# Side-chain chemistry of a minibinder against an mRNA interferase

This site on an mRNA interferase from Eubacteriales poses a mixed chemical problem: its strands place arginines beside greasy side chains, while its loops expose both leucine and polar groups. A binder must cover the nonpolar surface while supplying partners for the polar atoms it buries.

Target sequence: MSMIPVNRKFLRGDIYYANLEPHLGSEQGGIRPVVVVQNNTANCYSPNLIVAPVTSNTAKKPDHQAHVLVDSNRAFLQPSMILAESVQTISKGRLIRPMGRLSIPELIRLNYALLYQLDLNEWVWRKEAYERYLRYHC

Starting binder, 73 residues: MLTFTDEQVEAAAAGLVDAIKANGVDPNDPAHMQRAREGITALYKALGMTDEDEDQMFRIKIAYFDEKNRRRQ

A model of the two together, with the target as the first chain:
């Protein structure tokens, strides 16, 4: 049952509780916090959001580069972890409650976790470097 | 795996609101976060919850924020 205002503006870094059911296999499911990671143009005009789910199980692979430990955000009430490896697209209709937003430092750390998980630093530069390599060696 | 009734969830949430508010702590004060951590830890212990009961704890947290907002009206 959604309690999201009709004219809500969705911004990158916003935190919501969302219903992630149904889910399959090892997907993050259940009712849990999610963080909006979609660009703000799409946040405005799309019926969907791209989100990263949150767990309170901070002991599970705490050193994983795709995991963002957040221990000072009042939206969570306890140390929590954002799972950048579990980003997914959800309907705005899955949202239940707005819960605040990440601080700027927290969002920056999430940005780095996303770059790592999606291998964007490597594939942006690797593609250019590989194309340069093919030009000189083939 | 624990599954709480709606009444149990609401009672736990009300207790958490009371525990965090006990000293009139400003939500922006670092002490508010410490009180919240203490309340959550106590709730895990009192209800016998483990990491496997995360879904029930999220239900309680939602109820906590709803109750807090209700009391402010």
């Amino acid at each position: 049952m959604s309690m999201i205002p009709v004219n809500r503006k969705f911004l990158r870094g916003d935190i919501y509780y969302a219903n992630l059911e149904p889910h399959l296999g090892s997907e993050q499911g259940g009712i849990r916090p999610v963080v909006v990671v979609q660009n703000n143009t799409a946040n405005c005009y799309s019926p969907n959001l791209i989100v990263a789910p949150v767990t309170s199980n901070t002991a599970k692979k705490p050193d994983h580069q795709a995991h963002v430990l957040v221990d000072s955000n009042r939206a969570f009430l306890q140390p929590s972890m954002i799972l950048a490896e579990s980003v997914q697209t959800i309907s705005k209709g899955r949202l239940i409650r707005p819960m605040g937003r990440l601080s700027i430092p927290e969002l920056i750390r999430l940005n780095y976790a996303l770059l790592y998980q999606l291998d964007l630093n490597e594939w942006v530069w690797r593609k250019e470097a590989y194309e340069r390599y093919l030009r000189y060696h083939c | 795996m624990l599954t709480f009734t709606d009444e149990q969830v609401e009672a736990a949430a009300a207790g958490l609101v009371d525990a965090i508010k006990a000293n009139g702590v400003d939500p922006n004060d670092p002490a508010h976060m410490q009180r919240a951590r203490e309340g959550i830890t106590a709730l895990y212990k009192a209800l016998g919850m483990t990491d496997e009961d995360e879904d029930q704890m999220f239900r309680i947290k939602i109820a906590y924020f709803d109750e807090k907002n209700r009391r402010r009206q």

The binder initially meets the target mainly through helices 2 and 3. Each mutant is built on and compared with the reference, the best design so far. All structures, and every gain, loss or lack of change in binding, are computed rather than measured.

## 1. M33R, D55T and I62M

This mutant is predicted to weaken binding greatly. In the reference, binder Met33 lies against target residues Ser72 to Arg74, and binder Ile62 against the target's Tyr17 and Arg97; binder Asp55 has no steady partner. No reliable pose emerges, so the cause cannot be traced.

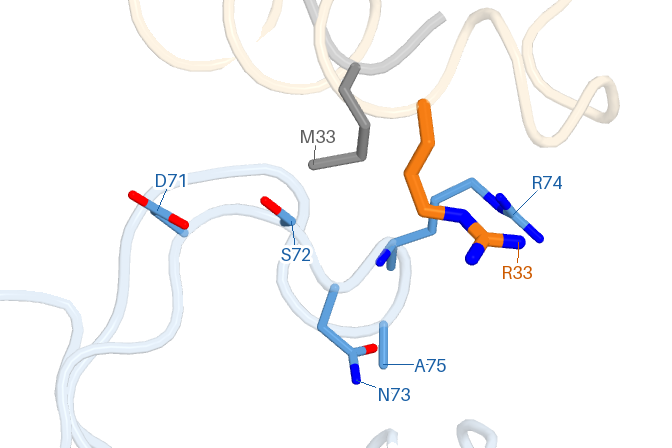
M33R overlaid on the reference pose beside target Asp71 to Ala75, with the old side chain gray, the new one orange and target residues blue. The close-ups each come from a single predicted structure, whose polar contacts are dashed; the discussion ignores those that don't recur across predictions.

## 2. L16Q

L16Q is predicted to weaken binding severely, leaving the pose uncertain. Binder Leu16, in helix 1, only grazes target Leu77, so a polar amide here may disturb the binder's own packing more than the interface.

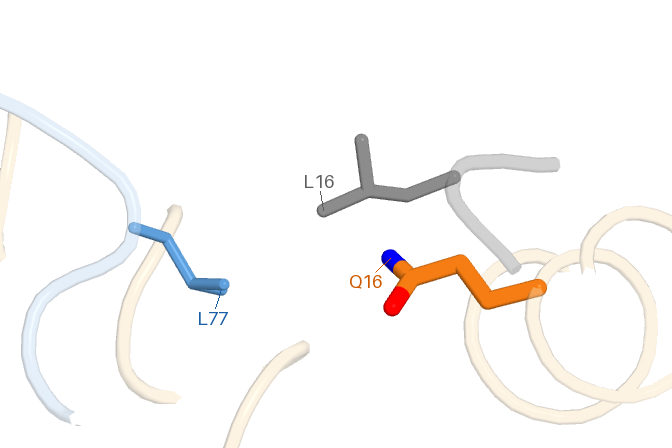
L16Q overlaid on the reference pose near target Leu77.

## 3. I62F

With I62F, binding is predicted to weaken sharply. Binder Ile62 rests on target Tyr17 and Arg97, and a rigid phenyl ring may not fit there, although no dependable pose is available to confirm this.

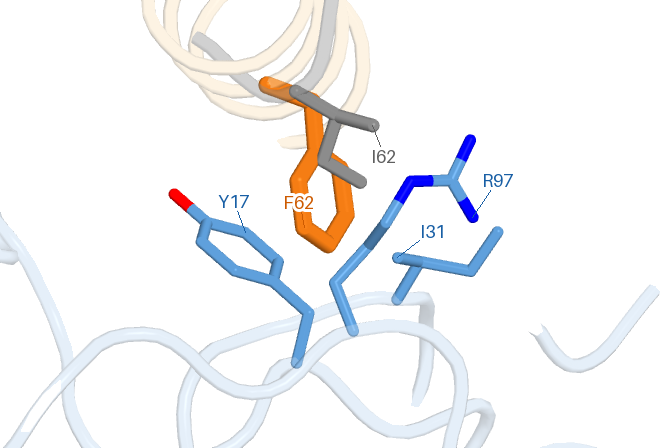
I62F overlaid on the reference pose with target Tyr17, Ile31 and Arg97.

## 4. D51Q, E54D and I62F

These mutations are predicted to weaken binding greatly. Binder Glu54 forms a salt bridge with target Arg32 and hydrogen bonds with target Thr55 and Ser56, which the shorter aspartate might struggle to reach. However, the pose is unresolved, and I62F alone could explain the loss.

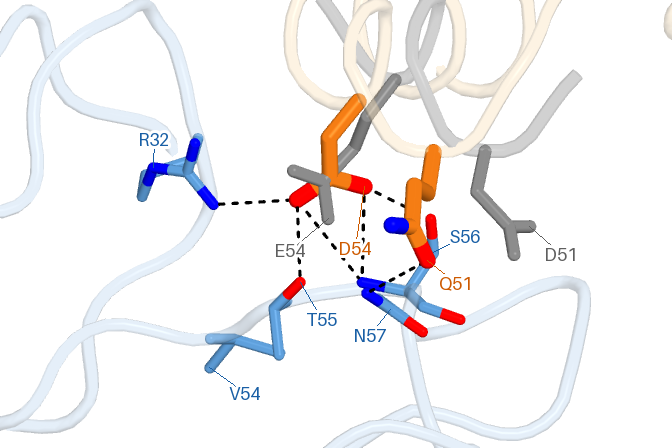
E54D and D51Q with target Arg32 and Val54 to Asn57.

## 5. N28D and F65Y

The pair is predicted to weaken binding substantially. Binder Asn28 hydrogen-bonds to target Arg74, while binder Phe65 covers target Ala75, Leu77 and Met99. A hydroxyl could be costly in that nonpolar patch, but without a trustworthy pose this remains conjecture.

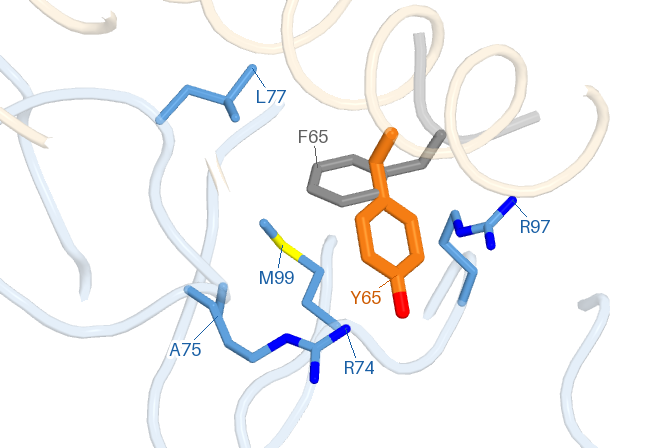
F65Y with target Arg74, Ala75, Leu77, Arg97 and Met99.

## 6. A36P, Y44F and D66E

Here binding is predicted to weaken drastically, and no clear pose forms. Binder Ala36 touches target Leu77, and binder Asp66 pairs with target Arg97. Proline lacks the backbone NH that helix 2 needs, making it a plausible but unisolated cause.

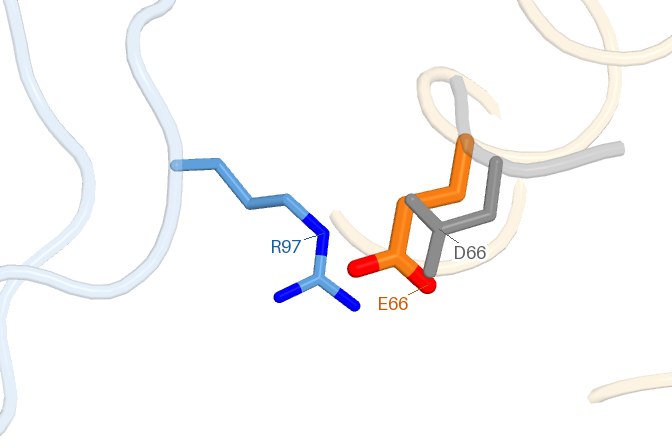
D66E overlaid on the reference pose beside target Arg97.

## 7. M33R, F58W and K61Q

This combination is predicted to strengthen binding and becomes the reference. The binder's new Trp58 keeps the phenylalanine's contacts with target Arg32 and Pro33, and trades target Tyr17 and Ile31 for Val54, Thr55, Ser56 and Phe76. Binder Gln61 hydrogen-bonds to target Tyr17 and the backbone of Ala75 and Leu77, where lysine bonded to the Phe76 backbone and Gln78. Binder Arg33 adds a hydrogen bond to target Ser72.

A broader ring and an amide that both donates and accepts hydrogen bonds plausibly suit this surface, though their contributions cannot be separated.

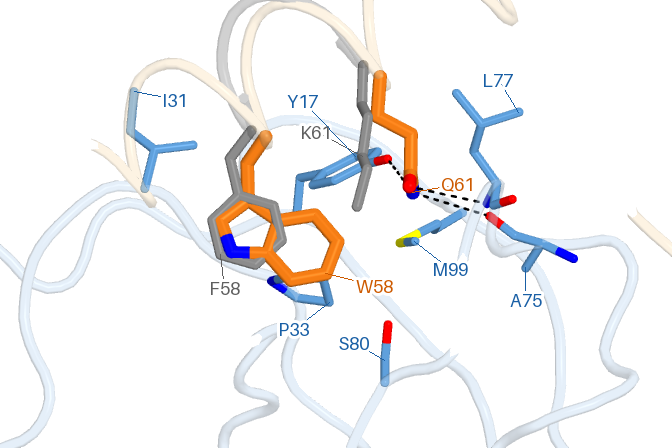
F58W and K61Q with target Tyr17, Ile31, Pro33, Ala75, Leu77, Ser80 and Met99.

## 8. E54Y and Y64R

Together these are predicted to weaken binding greatly. They remove the binder carboxylate that pairs with target Arg32 and replace a ring lying on target Leu77 with a charged chain. Either could matter, and the mutant cannot be placed reliably.

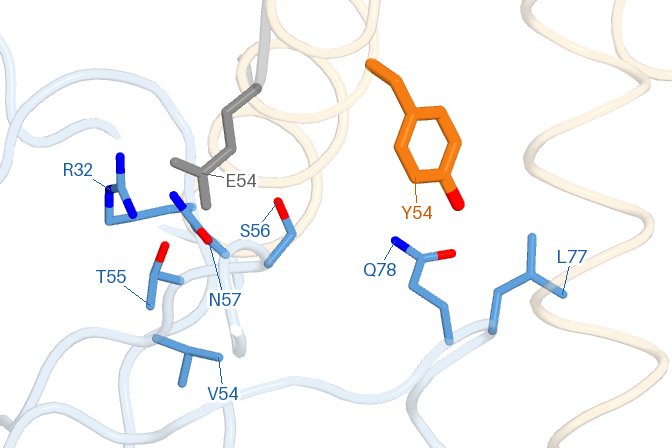
E54Y overlaid on the reference pose with target Arg32, Val54 to Asn57, Leu77 and Gln78.

## 9. D26W, R33H and Q61Y

The triple mutant is predicted to weaken binding severely. Binder Asp26 has no steady partner, but binder Arg33 and Gln61 both hydrogen-bond to the target loop spanning Ser72 to Leu77. Rings may reproduce those bonds poorly, though the pose is too uncertain to tell.

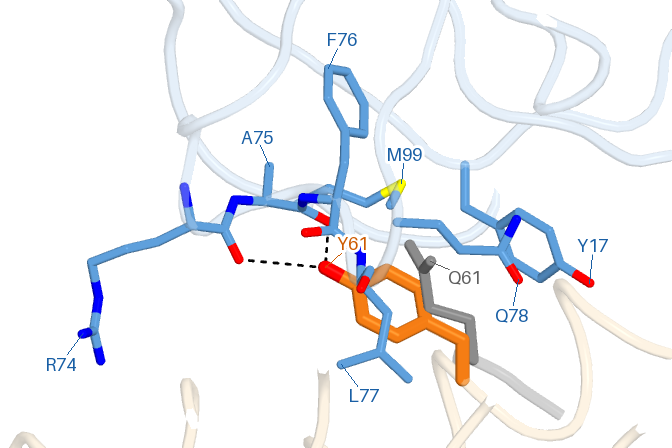
Q61Y with target Tyr17, Arg74 to Gln78 and Met99.

## 10. L16V and E54H

These changes are predicted to weaken binding. Binder His54 hydrogen-bonds to target Arg32 but loses the salt bridge and the bonds to target Thr55 and Ser56. Binder Val16 also loses leucine's faint contact with target Leu77, so histidine may not be solely responsible.

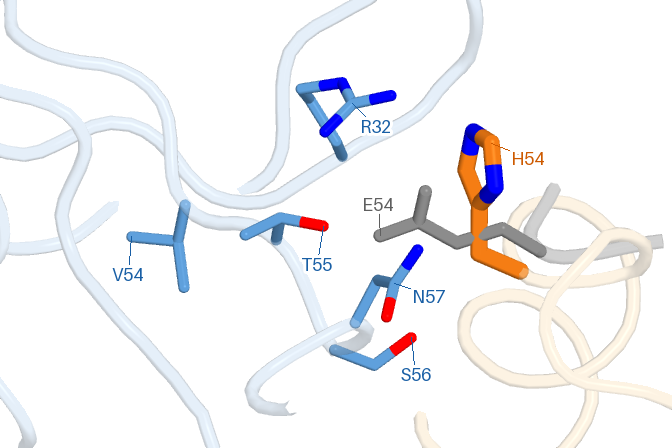
E54H with target Arg32 and Val54 to Asn57.

## 11. D55T

D55T is predicted to strengthen binding and is carried forward. Binder Asp55 only brushes target Ile31, whereas threonine packs against it. Exchanging a charge for a small, methyl-bearing side chain probably suits this nonpolar neighbor.

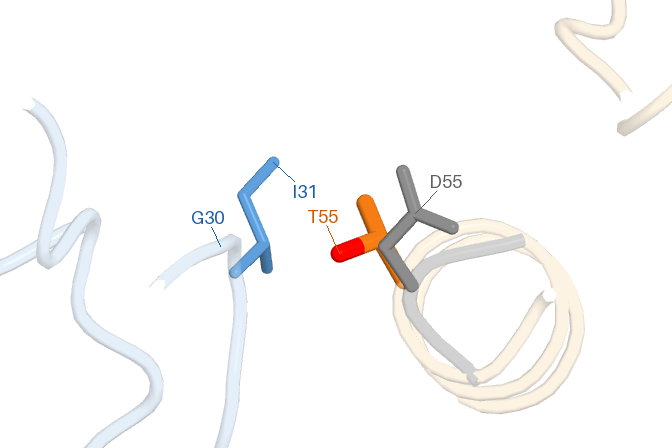
D55T with target Gly30 and Ile31.

## 12. M57K and I62M

Binding is predicted to strengthen, making this mutant the reference. Binder Met62 keeps isoleucine's contacts with target Tyr17 and Arg97. Binder Lys57 gives up methionine's packing on target Gln78, which binder Ile40 now touches and binder Tyr44 hydrogen-bonds. The mutated residues' own contacts do not explain the gain.

All the mutations of mutant 1 are now present, suggesting that their effect depends on the surrounding sequence.

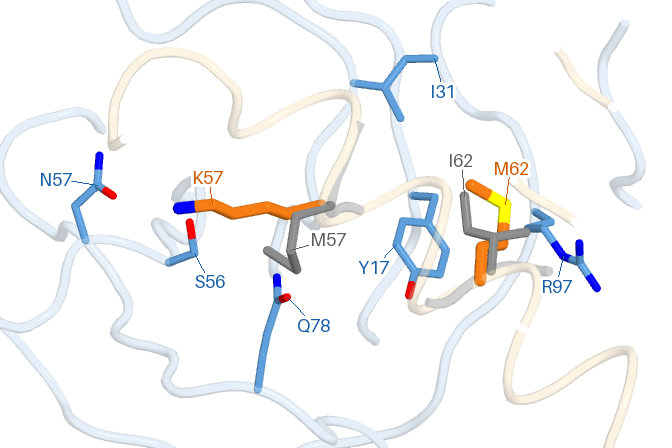
I62M and M57K with target Tyr17, Ile31, Ser56, Asn57, Gln78 and Arg97.

## 13. I40M, Y44F and K57R

This set is predicted to strengthen binding and is adopted as the reference. Where lysine made only glancing contact, binder Arg57 hydrogen-bonds to target Ser56, Asn57 and Gln78. Binder Phe44 packs on target Gln78 without tyrosine's hydrogen bond, and binder Met40 keeps target Leu77 but leaves Gln78. Arginine's multiple donors, linking two target loops, offer a likely but unisolated explanation.

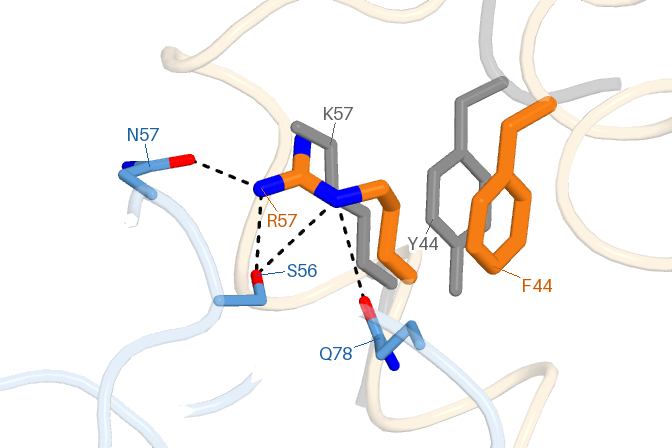
K57R and Y44F with target Ser56, Asn57 and Gln78.

## 14. A36F, T55L and F65W

These substitutions are predicted to weaken binding greatly. Binder Phe36 and Trp65 still touch target Leu77, but Trp65 loses target Ala75, and binder Leu55 shifts from target Ile31 to Gly30. Binder Met40 and Phe44 lose their packing on target Leu77 and Gln78, suggesting that added bulk displaces neighboring contacts.

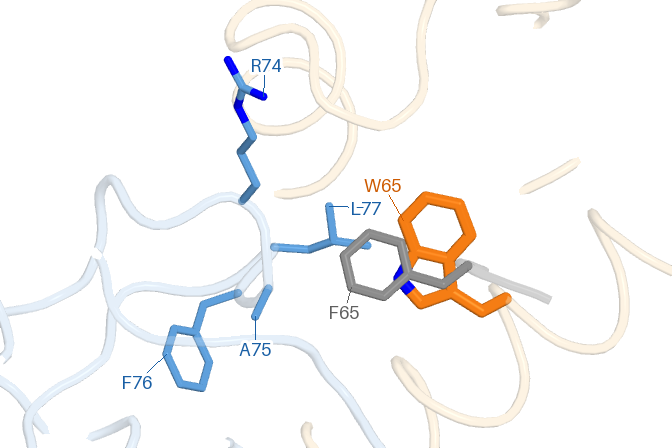
F65W with target Arg74 to Leu77.

## 15. D66Y

D66Y is predicted to leave binding essentially unchanged and is not retained. Binder Tyr66 packs against target Arg97 in place of aspartate's salt bridge. Aromatic contact with arginine, perhaps helped by small shifts nearby, appears to compensate for the lost charge pair.

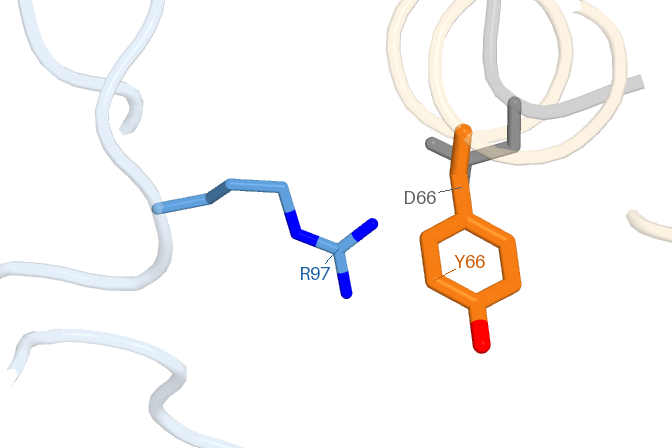
D66Y beside target Arg97.

## 16. E54A

On its own, E54A is predicted to weaken binding sharply. Alanine removes the salt bridge to target Arg32 and the hydrogen bonds to target Thr55, Ser56 and Asn57. Binder Asp51 and Arg57 also release target Asn57, so the glutamate seems to organize a wider polar network.

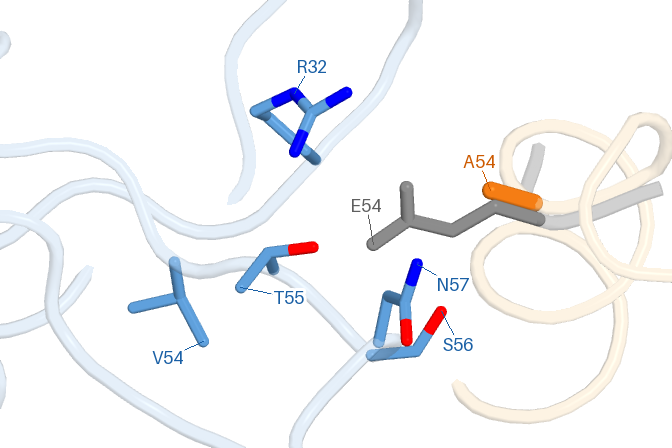
E54A with target Arg32 and Val54 to Asn57.

## 17. F44Y

Restoring tyrosine is predicted to have little effect on binding, and the reference stands. Either ring packs on target Gln78. The hydroxyl appears dispensable, which suggests that mutant 13 owes its gain to binder position 40 or 57.

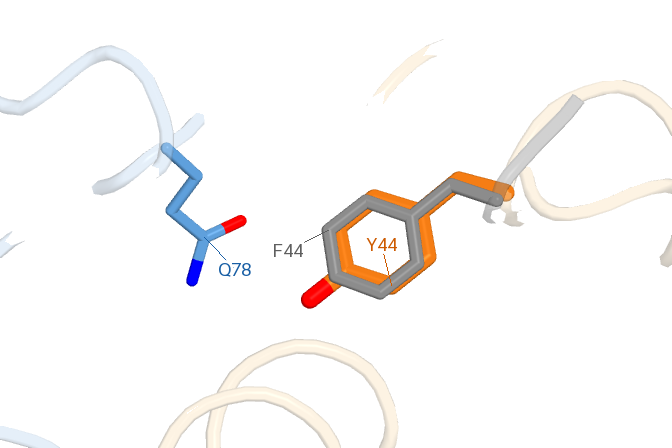
F44Y beside target Gln78.

## 18. E54N, Q61H and F65L

This mutant is predicted to weaken binding substantially. Binder Asn54 keeps hydrogen bonds to target Thr55 and Ser56 but cannot form the salt bridge to Arg32. Binder His61 gains a bond to target Tyr17 while losing those to Gln78 and the Ala75 backbone, and binder Leu65 only skims target Ala75 and Leu77. Each loss may contribute.

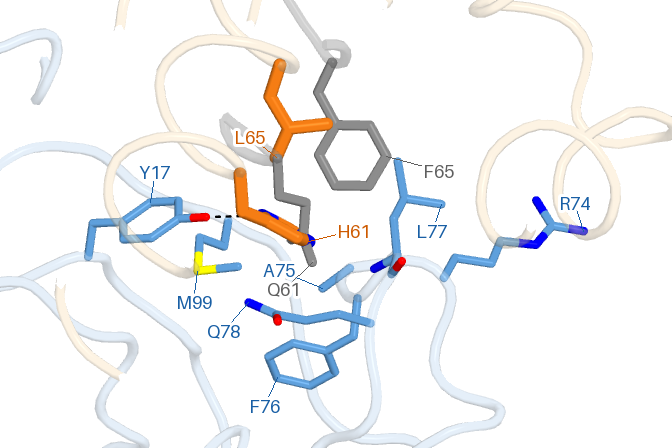
Q61H and F65L with target Tyr17, Arg74 to Gln78 and Met99.

## The resulting design

Mutant 13 is the best overall, with a confidently modelled interface and much stronger predicted binding than the start. It carries M33R, I40M, Y44F, D55T, M57R, F58W, K61Q and I62M.

Final sequence: MLTFTDEQVEAAAAGLVDAIKANGVDPNDPAHRQRAREGMTALFKALGMTDEDETQRWRIQMAYFDEKNRRRQ

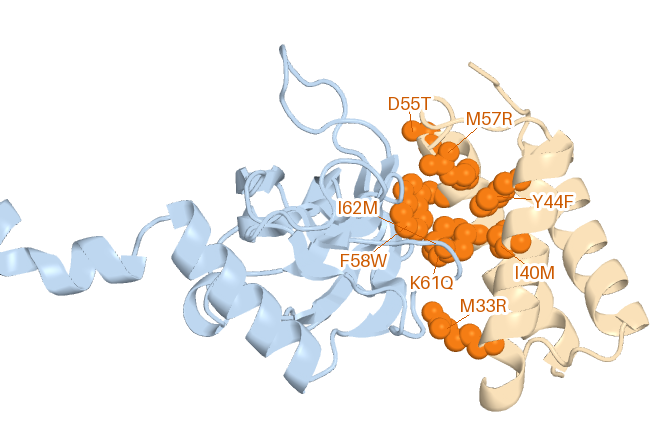
The final complex, with the target pale blue, the binder pale orange and side chains that differ from the start as orange spheres.

## What the predictions favor

The predictions favor a helix 3 that combines polar anchors with fitted packing. Binder position 54 calls for glutamate, joining target Arg32 to the Thr55–Asn57 segment; every mutant replacing it has weaker predicted binding. Beside it, threonine at binder position 55 suits target Ile31 better than aspartate.

Other preferences come from combined mutations and are less certain. They include binder Trp58 over target Pro33, Val54 and Phe76, and flexible Met62 against target Tyr17 and Arg97. Binder Arg33, Arg57 and Gln61 supply hydrogen bonds to the target's loops, while binder Ala36, Met40, Tyr64 and Phe65 cover target Leu77. Binder position 44 accepts phenylalanine or tyrosine, and position 66 aspartate or tyrosine.

The predictions argue against losing the Glu54 carboxylate or placing glutamine at binder position 16 or phenylalanine at 62. More tentatively, they disfavor proline within helix 2 and extra bulk around target Leu77.